Client: How does a nanobody grip a site where exposed hydrophobic side chains lie among charged and polar ones? My target is an ABM domain-containing protein from Verrucomicrobiales.

Target sequence: MVFVNLQLRIKKGLESEFIEELNVLLKETRAYEGCHAVYFIQNQDDPSNLEFCSKWDSRQHYENYLQWRIDSGILEDVSNRYGDGDPVWRYFDLVSEF

Starting nanobody: QVQLQESGGGLVQAGGSLRLSCAASGYTYVIYEMGWYRQAPGKEREFVAAIKLLGSTKYADSVKGRFTISRDNAKNTVYLQMNSLKPEDTAVYYCAASQDYEARSYYWGQGTQVTVSS

Co-folded model of the target and the binder:
């Protein structure tokens, strides 16, 4: 099991449009092989900071999905239209669950 | 394993231009960063430029404004446009790629020679 956090900064004023487009795309993400959960979250104090937190069978399962988005061109297209800076990927093992 | 193939090196007069290319193959994980290092005879390999998956770039101070790095993610290919070349730019240029987002380790190409004559 891997937890994947992707931190984004979105062009000011485009946050709502980004959320609407991504809600459609994230249905495909949740259905992708090895995906168990996807949380699309927005910073309450900084609305231009949006993030995904997702749970996958392995890092390879997530990166197979990521490569599929890269190959289709959608990752670059969405980044060019909405992105304001470089995204940050972080990968976590589950240490404990309470 | 990741394999990197450089091309585009050669001999050029000072003030001239060259464009290096490097294509990645054999990868199973995403390549988050691609870049270029160079090594002159008798010196340590030094950083030149890097580009992340979605276009963020970094340059060594010695090449800023003269070199431009770019990337084609569909082909996993990185380019280095080198303008206003100086004799001090003479080196073997190595392509580098990392499957670690923070680029803590690299795969390396075999290198391509760039020679800038006065």
């Amino acid at each position: 099991m891997v937890f994947v956090n992707l931190q984004l900064r979105i062009k000011k004023g485009l946050e709502s449009e980004f959320i609407e487009e991504l809600n459609v795309l994230l249905k495909e993400t949740r259905a992708y092989e090895g995906c168990h959960a996807v949380y699309f979250i927005q910073n309450q104090d900084d609305p231009s900071n949006l993030e995904f937190c997702s749970k996958w069978d392995s890092r390879q399962h997530y990166e197979n999905y990521l490569q599929w988005r890269i190959d289709s061109g959608i990752l670059e297209d969405v980044s060019n239209r909405y992105g304001d800076g470089d995204p940050v990927w972080r990968y976590f093992d589950l240490v404990s669950e309470f | 394993q990741v394999q990197l193939q450089e091309s585009g090196g050669g001999l050029v007069q000072a003030g001239g231009s060259l464009r290096l290319s490097c294509a990645a193959s054999g990868y199973t994980y995403v390549i988050y960063e691609m870049g270029w290092y160079r090594q002159a005879p008798g010196k340590e390999r030094e950083f030149v430029a890097a580009i992340k998956l979605l276009g963020s770039t970094k340059y060594a101070d010695s090449v800023k404004g003269r070199f431009t790095i770019s990337r084609d993610n569909a082909k996993n290919t990185v380019y280095l446009q080198m303008n206003s070349l100086k004799p001090e730019d003479t080196a073997v240029y190595y392509c580098a790629a990392s499957q670690d987002y923070e680029a803590r380790s690299y795969y390396w190409g075999q290198g391509t020679q760039v020679t800038v004559s006065s």

Consultant: It must cover the nonpolar surface while leaving polar groups with partners or water. The target's helices present Leu66, Ile70 and Leu75 alongside Arg59, Gln60, Glu63 and Glu76. A loop carries Asp86 and Pro87 into a strand bearing Trp89 and Tyr91. Numbering is sequential along each chain, with no antibody scheme. All structures and outcomes here are computed predictions about the interface, not measurements. Each variant is built on the best design so far, the baseline, and compared with it.

Client: What does changing the binder's Leu54 to Trp do in CDR2?

Consultant: Predicted affinity is about the same, so Leu stays. Leu touches the target's Leu75 and Pro87, whereas Trp lies against Asp86, Pro87 and Trp89. Trading helix contact for loop and strand contact appears to be an even exchange.

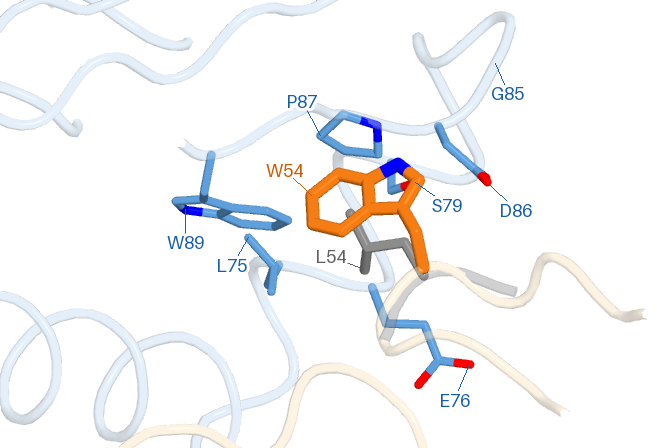
Leu54 to Trp, with the old side chain gray, the new one orange, and target residues including Leu75, Asp86, Pro87 and Trp89 blue. In every panel, a dashed line is a polar contact in that particular model; the description keeps to bonds found in a majority of the models.

Client: And Ser105 to Asp, in CDR3?

Consultant: The ranking hardly moves, and Ser is retained. Neither residue keeps in contact with the target, although the binder's Leu54 now reaches target Glu76.

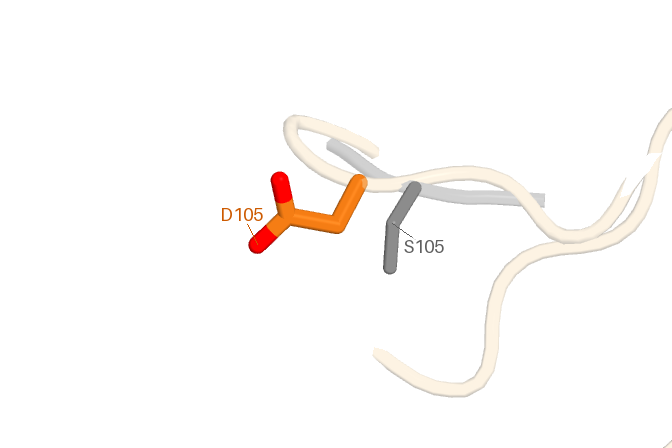
Ser105 to Asp, with no target residue near enough to draw.

Client: What about Leu54 to Tyr?

Consultant: The modelled interface improves, making this the baseline. Tyr gives up the target's Pro87, keeps Leu75 and adds Ile70 and Glu76. A ring with a polar tip plausibly suits this partly greasy, partly acidic surface. Elsewhere, the backbone of binder Ser56 gains a hydrogen bond to target Asp86, while binder Tyr32 loses touch with target Leu66.

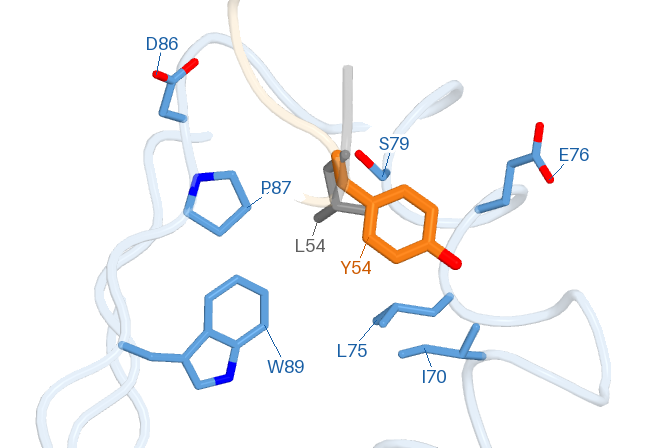
Leu54 to Tyr, beside target Ile70, Leu75, Glu76 and Pro87.

Client: How does Asp100 to Asn fare in CDR3?

Consultant: It ranks higher and is carried forward. Neither side chain holds a steady target contact, but the neighboring binder Tyr101 gains packing against target Pro87. Removing a negative charge may help against an acidic target, though direct contacts don't explain the gain.

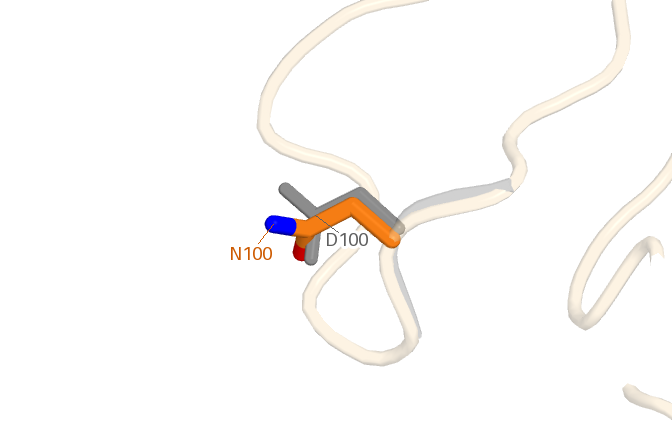
Asp100 to Asn, with no target residue within drawing range.

Client: Suppose we change Tyr54 to Arg.

Consultant: Predicted affinity is far lower, so Tyr remains. Tyr rests on the target's Ile70, Leu75 and Glu76, while the Arg variant cannot be placed reliably. Nearby acidic residues might seem inviting, but a charged group is probably a poor cover for the hydrophobic part of this patch.

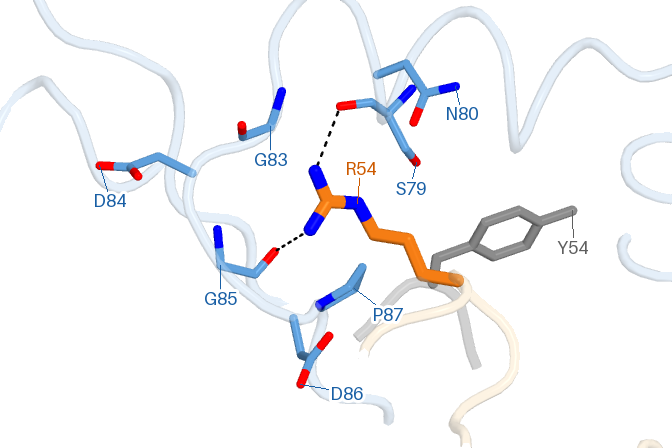
Tyr54 to Arg, with target Ser79, Asp84, Asp86 and Pro87.

Client: In CDR1, what comes of Tyr29 to Asn?

Consultant: This variant is expected to be a stronger binder and becomes the baseline. Tyr simply leans on the target's Gln60 and Glu63, whereas Asn hydrogen-bonds to both. The small amide seems a better match for this polar patch, even though target Glu63 loses its hydrogen bond to the binder's Val30 backbone and its packing with binder Tyr32.

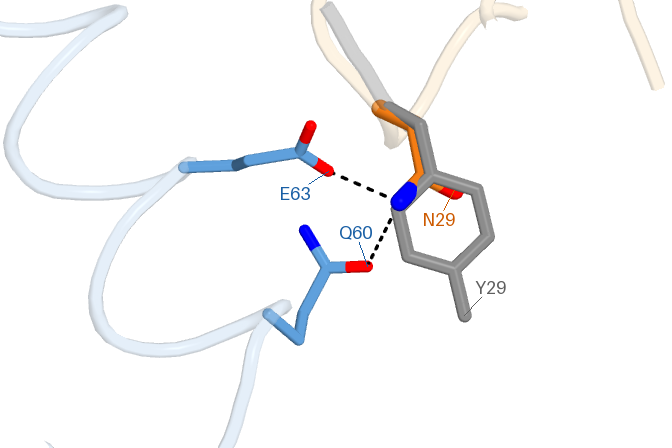
Tyr29 to Asn, next to target Gln60 and Glu63.

Client: And Tyr54 to Lys?

Consultant: That is expected to hurt badly, and it is dropped. No dependable pose emerges to replace the one with Tyr on the target's Ile70, Leu75 and Glu76. Since Leu, Trp and Tyr are tolerated here and Arg and Lys are not, a flexible, positively charged side chain looks like the problem.

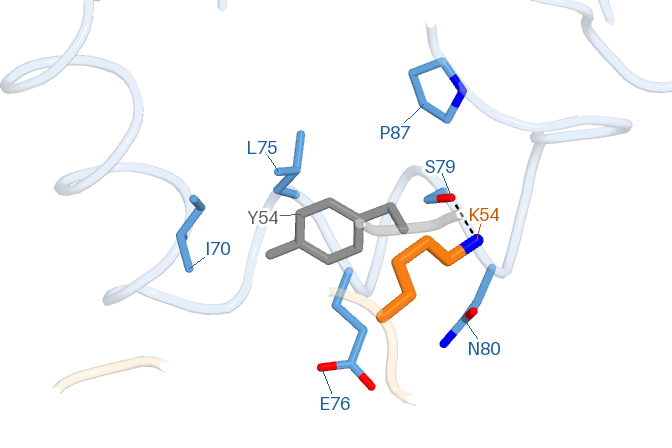
Tyr54 to Lys, near target Ile70, Leu75, Glu76 and Ser79.

Client: What if Leu53 to Phe, Ser56 to Asp and Tyr101 to Arg come together?

Consultant: The combination ranks far lower, so none is kept. In the baseline, Leu53 touches target Ile70 and Trp89, Ser56 hydrogen-bonds to target Asp86, and Tyr101 lies along target Pro87, Val88 and Trp89. The variant's placement is uncertain. Crowding by Phe, repulsion between the aspartates and loss of the Tyr ring are all plausible causes, but they can't be separated here.

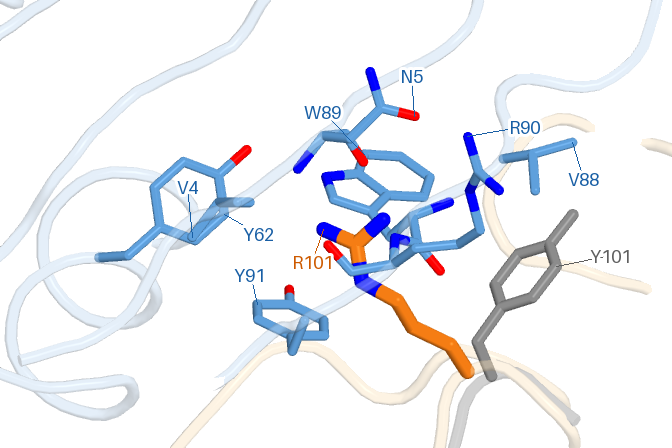
Tyr101 to Arg, with the variant laid onto the earlier design's pose, near target Val88, Trp89, Arg90 and Tyr91.

Client: How about Tyr32 to Leu, in CDR1?

Consultant: A much weaker binder is expected, and Tyr stays. It hydrogen-bonds to the target's Glu63 and Tyr91 and nestles against Trp89 and Tyr91. Leu offers neither a hydroxyl nor a ring, which may be why the variant has no convincing bound arrangement.

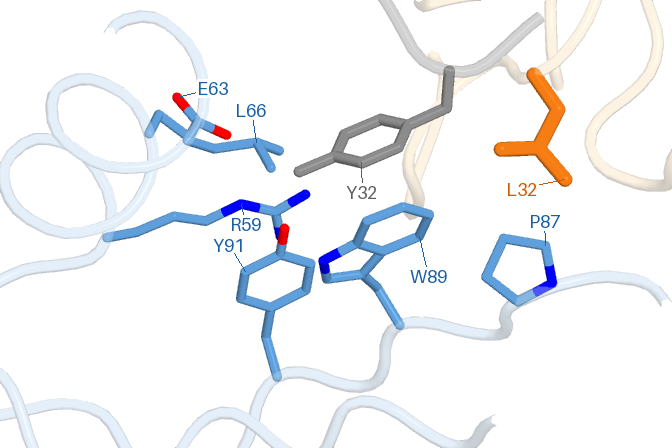
Tyr32 to Leu, among target Glu63, Leu66, Trp89 and Tyr91.

Client: What happens in CDR3 with Gln99 to Val, Tyr101 to Phe and Arg104 to Pro?

Consultant: Predicted affinity is higher, and all three enter the baseline. Val99 preserves the backbone hydrogen bond to target Arg59. Phe101 loses Tyr's hydrogen bond to the target's Pro87 backbone but still covers Pro87, Val88 and Trp89. Position 104 has no lasting target contact either way, and binder Glu102 newly touches target Arg90. Val and Pro might stiffen the loop, but no single change can take the credit.

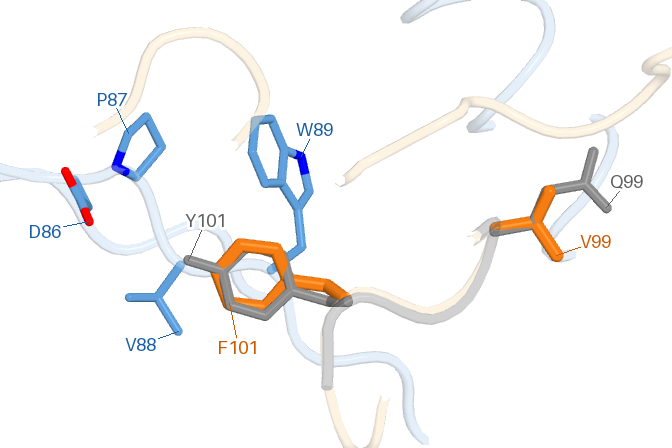
Tyr101 to Phe and Gln99 to Val, with target Asp86, Pro87, Val88 and Trp89.

Client: And Tyr32 to Asp, Leu53 to Val and Val99 to Thr together?

Consultant: The modelled interface deteriorates sharply, so the baseline stands. The binder shifts: Asp32 loses Tyr's hold on target Glu63, Trp89 and Tyr91, and Thr99 lets go of target Arg59. Val53 keeps target Ile70 but swaps Trp89 for Leu75. Binder Tyr54 leaves its helical patch and bonds to target Asp86. Placing an acid near target Glu63 is a reasonable suspect, though the blame may be shared.

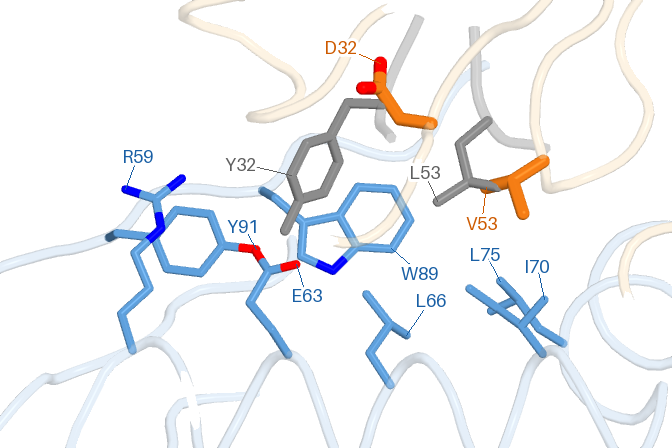
Leu53 to Val and Tyr32 to Asp, with target Glu63, Ile70, Leu75, Trp89 and Tyr91.

Client: What does Leu53 to Phe do alone?

Consultant: It ranks far lower and is set aside. Phe keeps Leu's contacts with target Ile70 and Trp89 and adds Leu66 and Leu75. However, binder Tyr32 comes off target Trp89, and binder Tyr54 moves from target Ile70 and Leu75 to Pro87 and Trp89. The larger ring apparently gains its contacts by displacing its neighbors.

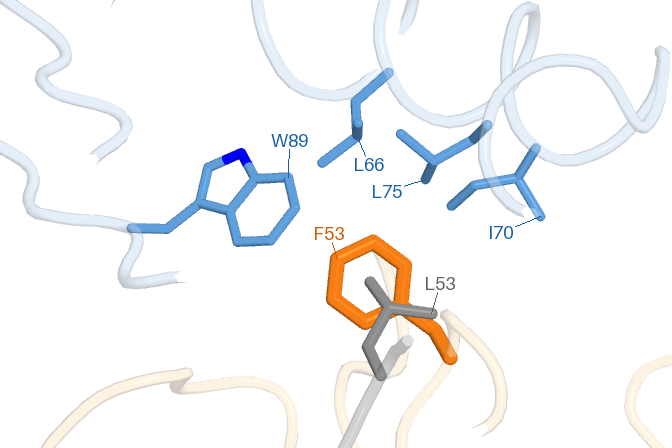
Leu53 to Phe, amid target Leu66, Ile70, Leu75 and Trp89.

Client: What about Gly55 to Tyr, also in CDR2?

Consultant: Predicted affinity falls steeply, so Gly is kept. Gly only grazes the target's Asp86 and Pro87. Tyr reaches Ser79, Gly83, Gly85 and Asp86 on the target and hydrogen-bonds to the Ser79 backbone, but binder Phe101 loses target Pro87. The loop may depend on glycine's small size or backbone freedom.

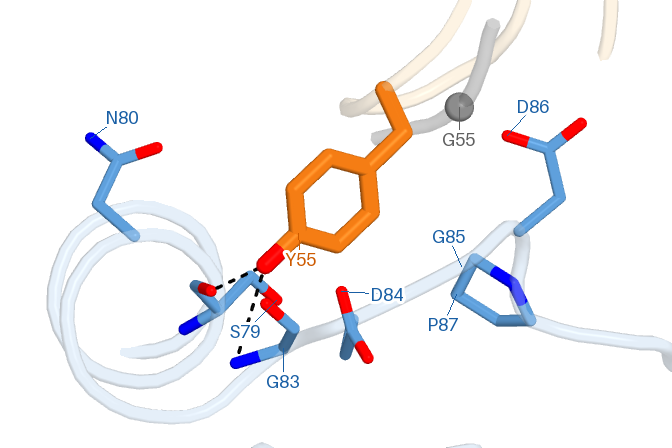
Gly55 to Tyr, beside target Ser79, Gly83, Gly85 and Asp86.

Client: And Leu53 to Trp?

Consultant: This is expected to hurt greatly, and Leu stays. Trp retains target Ile70 and Trp89 and adds Leu66, while binder Val30 regains its backbone bond to target Glu63. Those contacts don't explain the loss, but alongside Phe, the result suggests too little room for an aromatic ring.

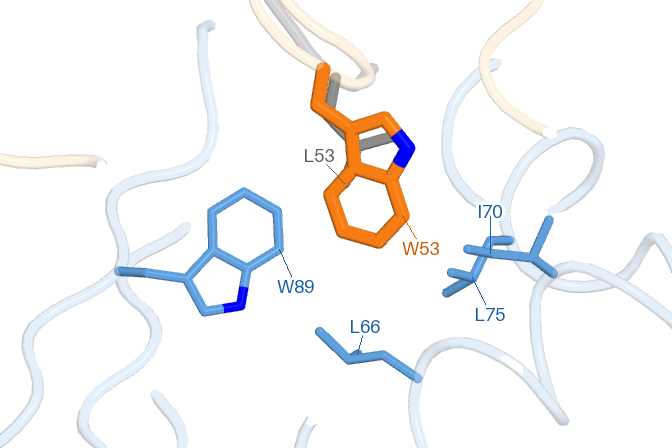
Leu53 to Trp, with target Leu66, Ile70, Leu75 and Trp89.

Client: How does Gly55 to His compare with the baseline?

Consultant: It ranks lower and isn't adopted. His presses on target Asp86 and Pro87, which Gly merely brushes, and hydrogen-bonds to the Pro87 backbone. As with Tyr here, binder Phe101 loses target Pro87, so a bulky side chain may compete with CDR3 for this loop.

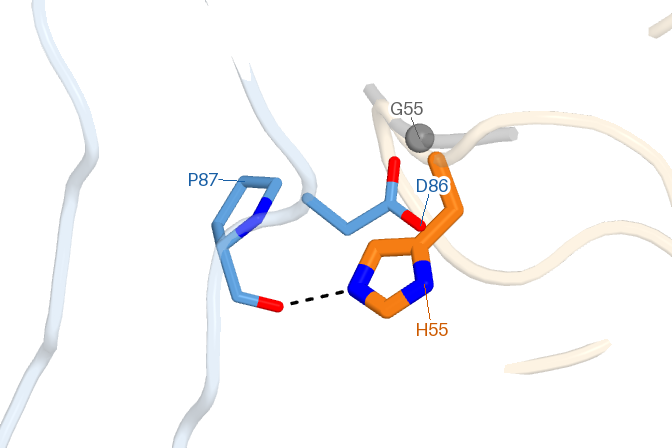
Gly55 to His, next to target Asp86 and Pro87.

Client: What follows from Val30 to Asn, in CDR1?

Consultant: The variant is expected to be a far weaker binder, so Val remains. Val sits against the target's Glu63 and Leu66, and with Asn the prediction settles on no trustworthy pose. A polar amide is presumably a poor partner for that leucine.

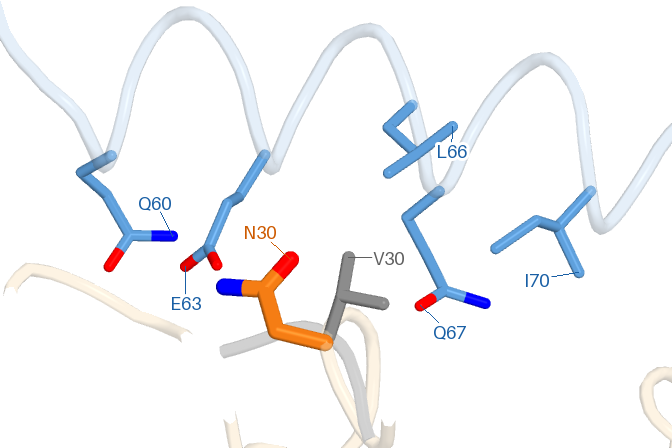
Val30 to Asn, with the variant laid onto the earlier design's pose, near target Glu63, Leu66 and Ile70.

Client: And Thr28 to Ser?

Consultant: Predicted affinity is essentially unchanged, and Thr stays. Both hydrogen-bond to target Gln60 through their backbone, so Thr's methyl group seems to matter little.

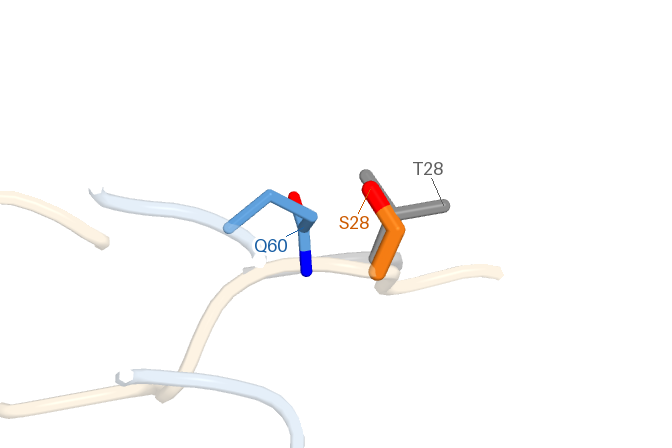
Thr28 to Ser, beside target Gln60.

Client: Which design comes out best overall?

Consultant: The one combining Tyr29 to Asn, Leu54 to Tyr, Gln99 to Val, Asp100 to Asn, Tyr101 to Phe and Arg104 to Pro. It ranks far higher than the start, and its interface is confidently predicted.

Final sequence: QVQLQESGGGLVQAGGSLRLSCAASGYTNVIYEMGWYRQAPGKEREFVAAIKLYGSTKYADSVKGRFTISRDNAKNTVYLQMNSLKPEDTAVYYCAASVNFEAPSYYWGQGTQVTVSS

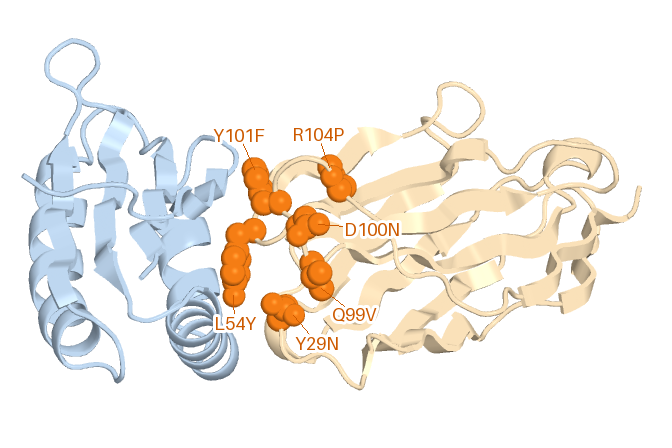
The whole final complex, with the target pale blue, the binder pale orange, and side chains that differ from the start as orange spheres.

Client: So what does this target want from a binder?

Consultant: The predictions favor closely fitted hydrophobic contacts bordered by hydrogen bonds. Binder Tyr32 links target Glu63 with Trp89 and Tyr91, using both ring and hydroxyl. Binder Tyr54 covers target Ile70, Leu75, Glu76 and, in the final model, Ser79. Binder Phe101 lies along target Pro87 to Trp89 without needing a hydroxyl. Modest aliphatic side chains suit binder positions 30 and 53.

Around these, binder Asn29 bonds to target Glu63 and binder Ser56 to target Asp86, while the binder's backbone at 28 and 99 holds target Gln60 and Arg59, respectively. Neutral Asn is preferred to Asp at binder position 100.

On the binder, the predictions disfavor positive charge at 54, aromatic bulk at 53, large replacements for Gly55, an amide at 30 and loss of Tyr32. Added contact is not expected to help when it pushes well-placed neighbors aside.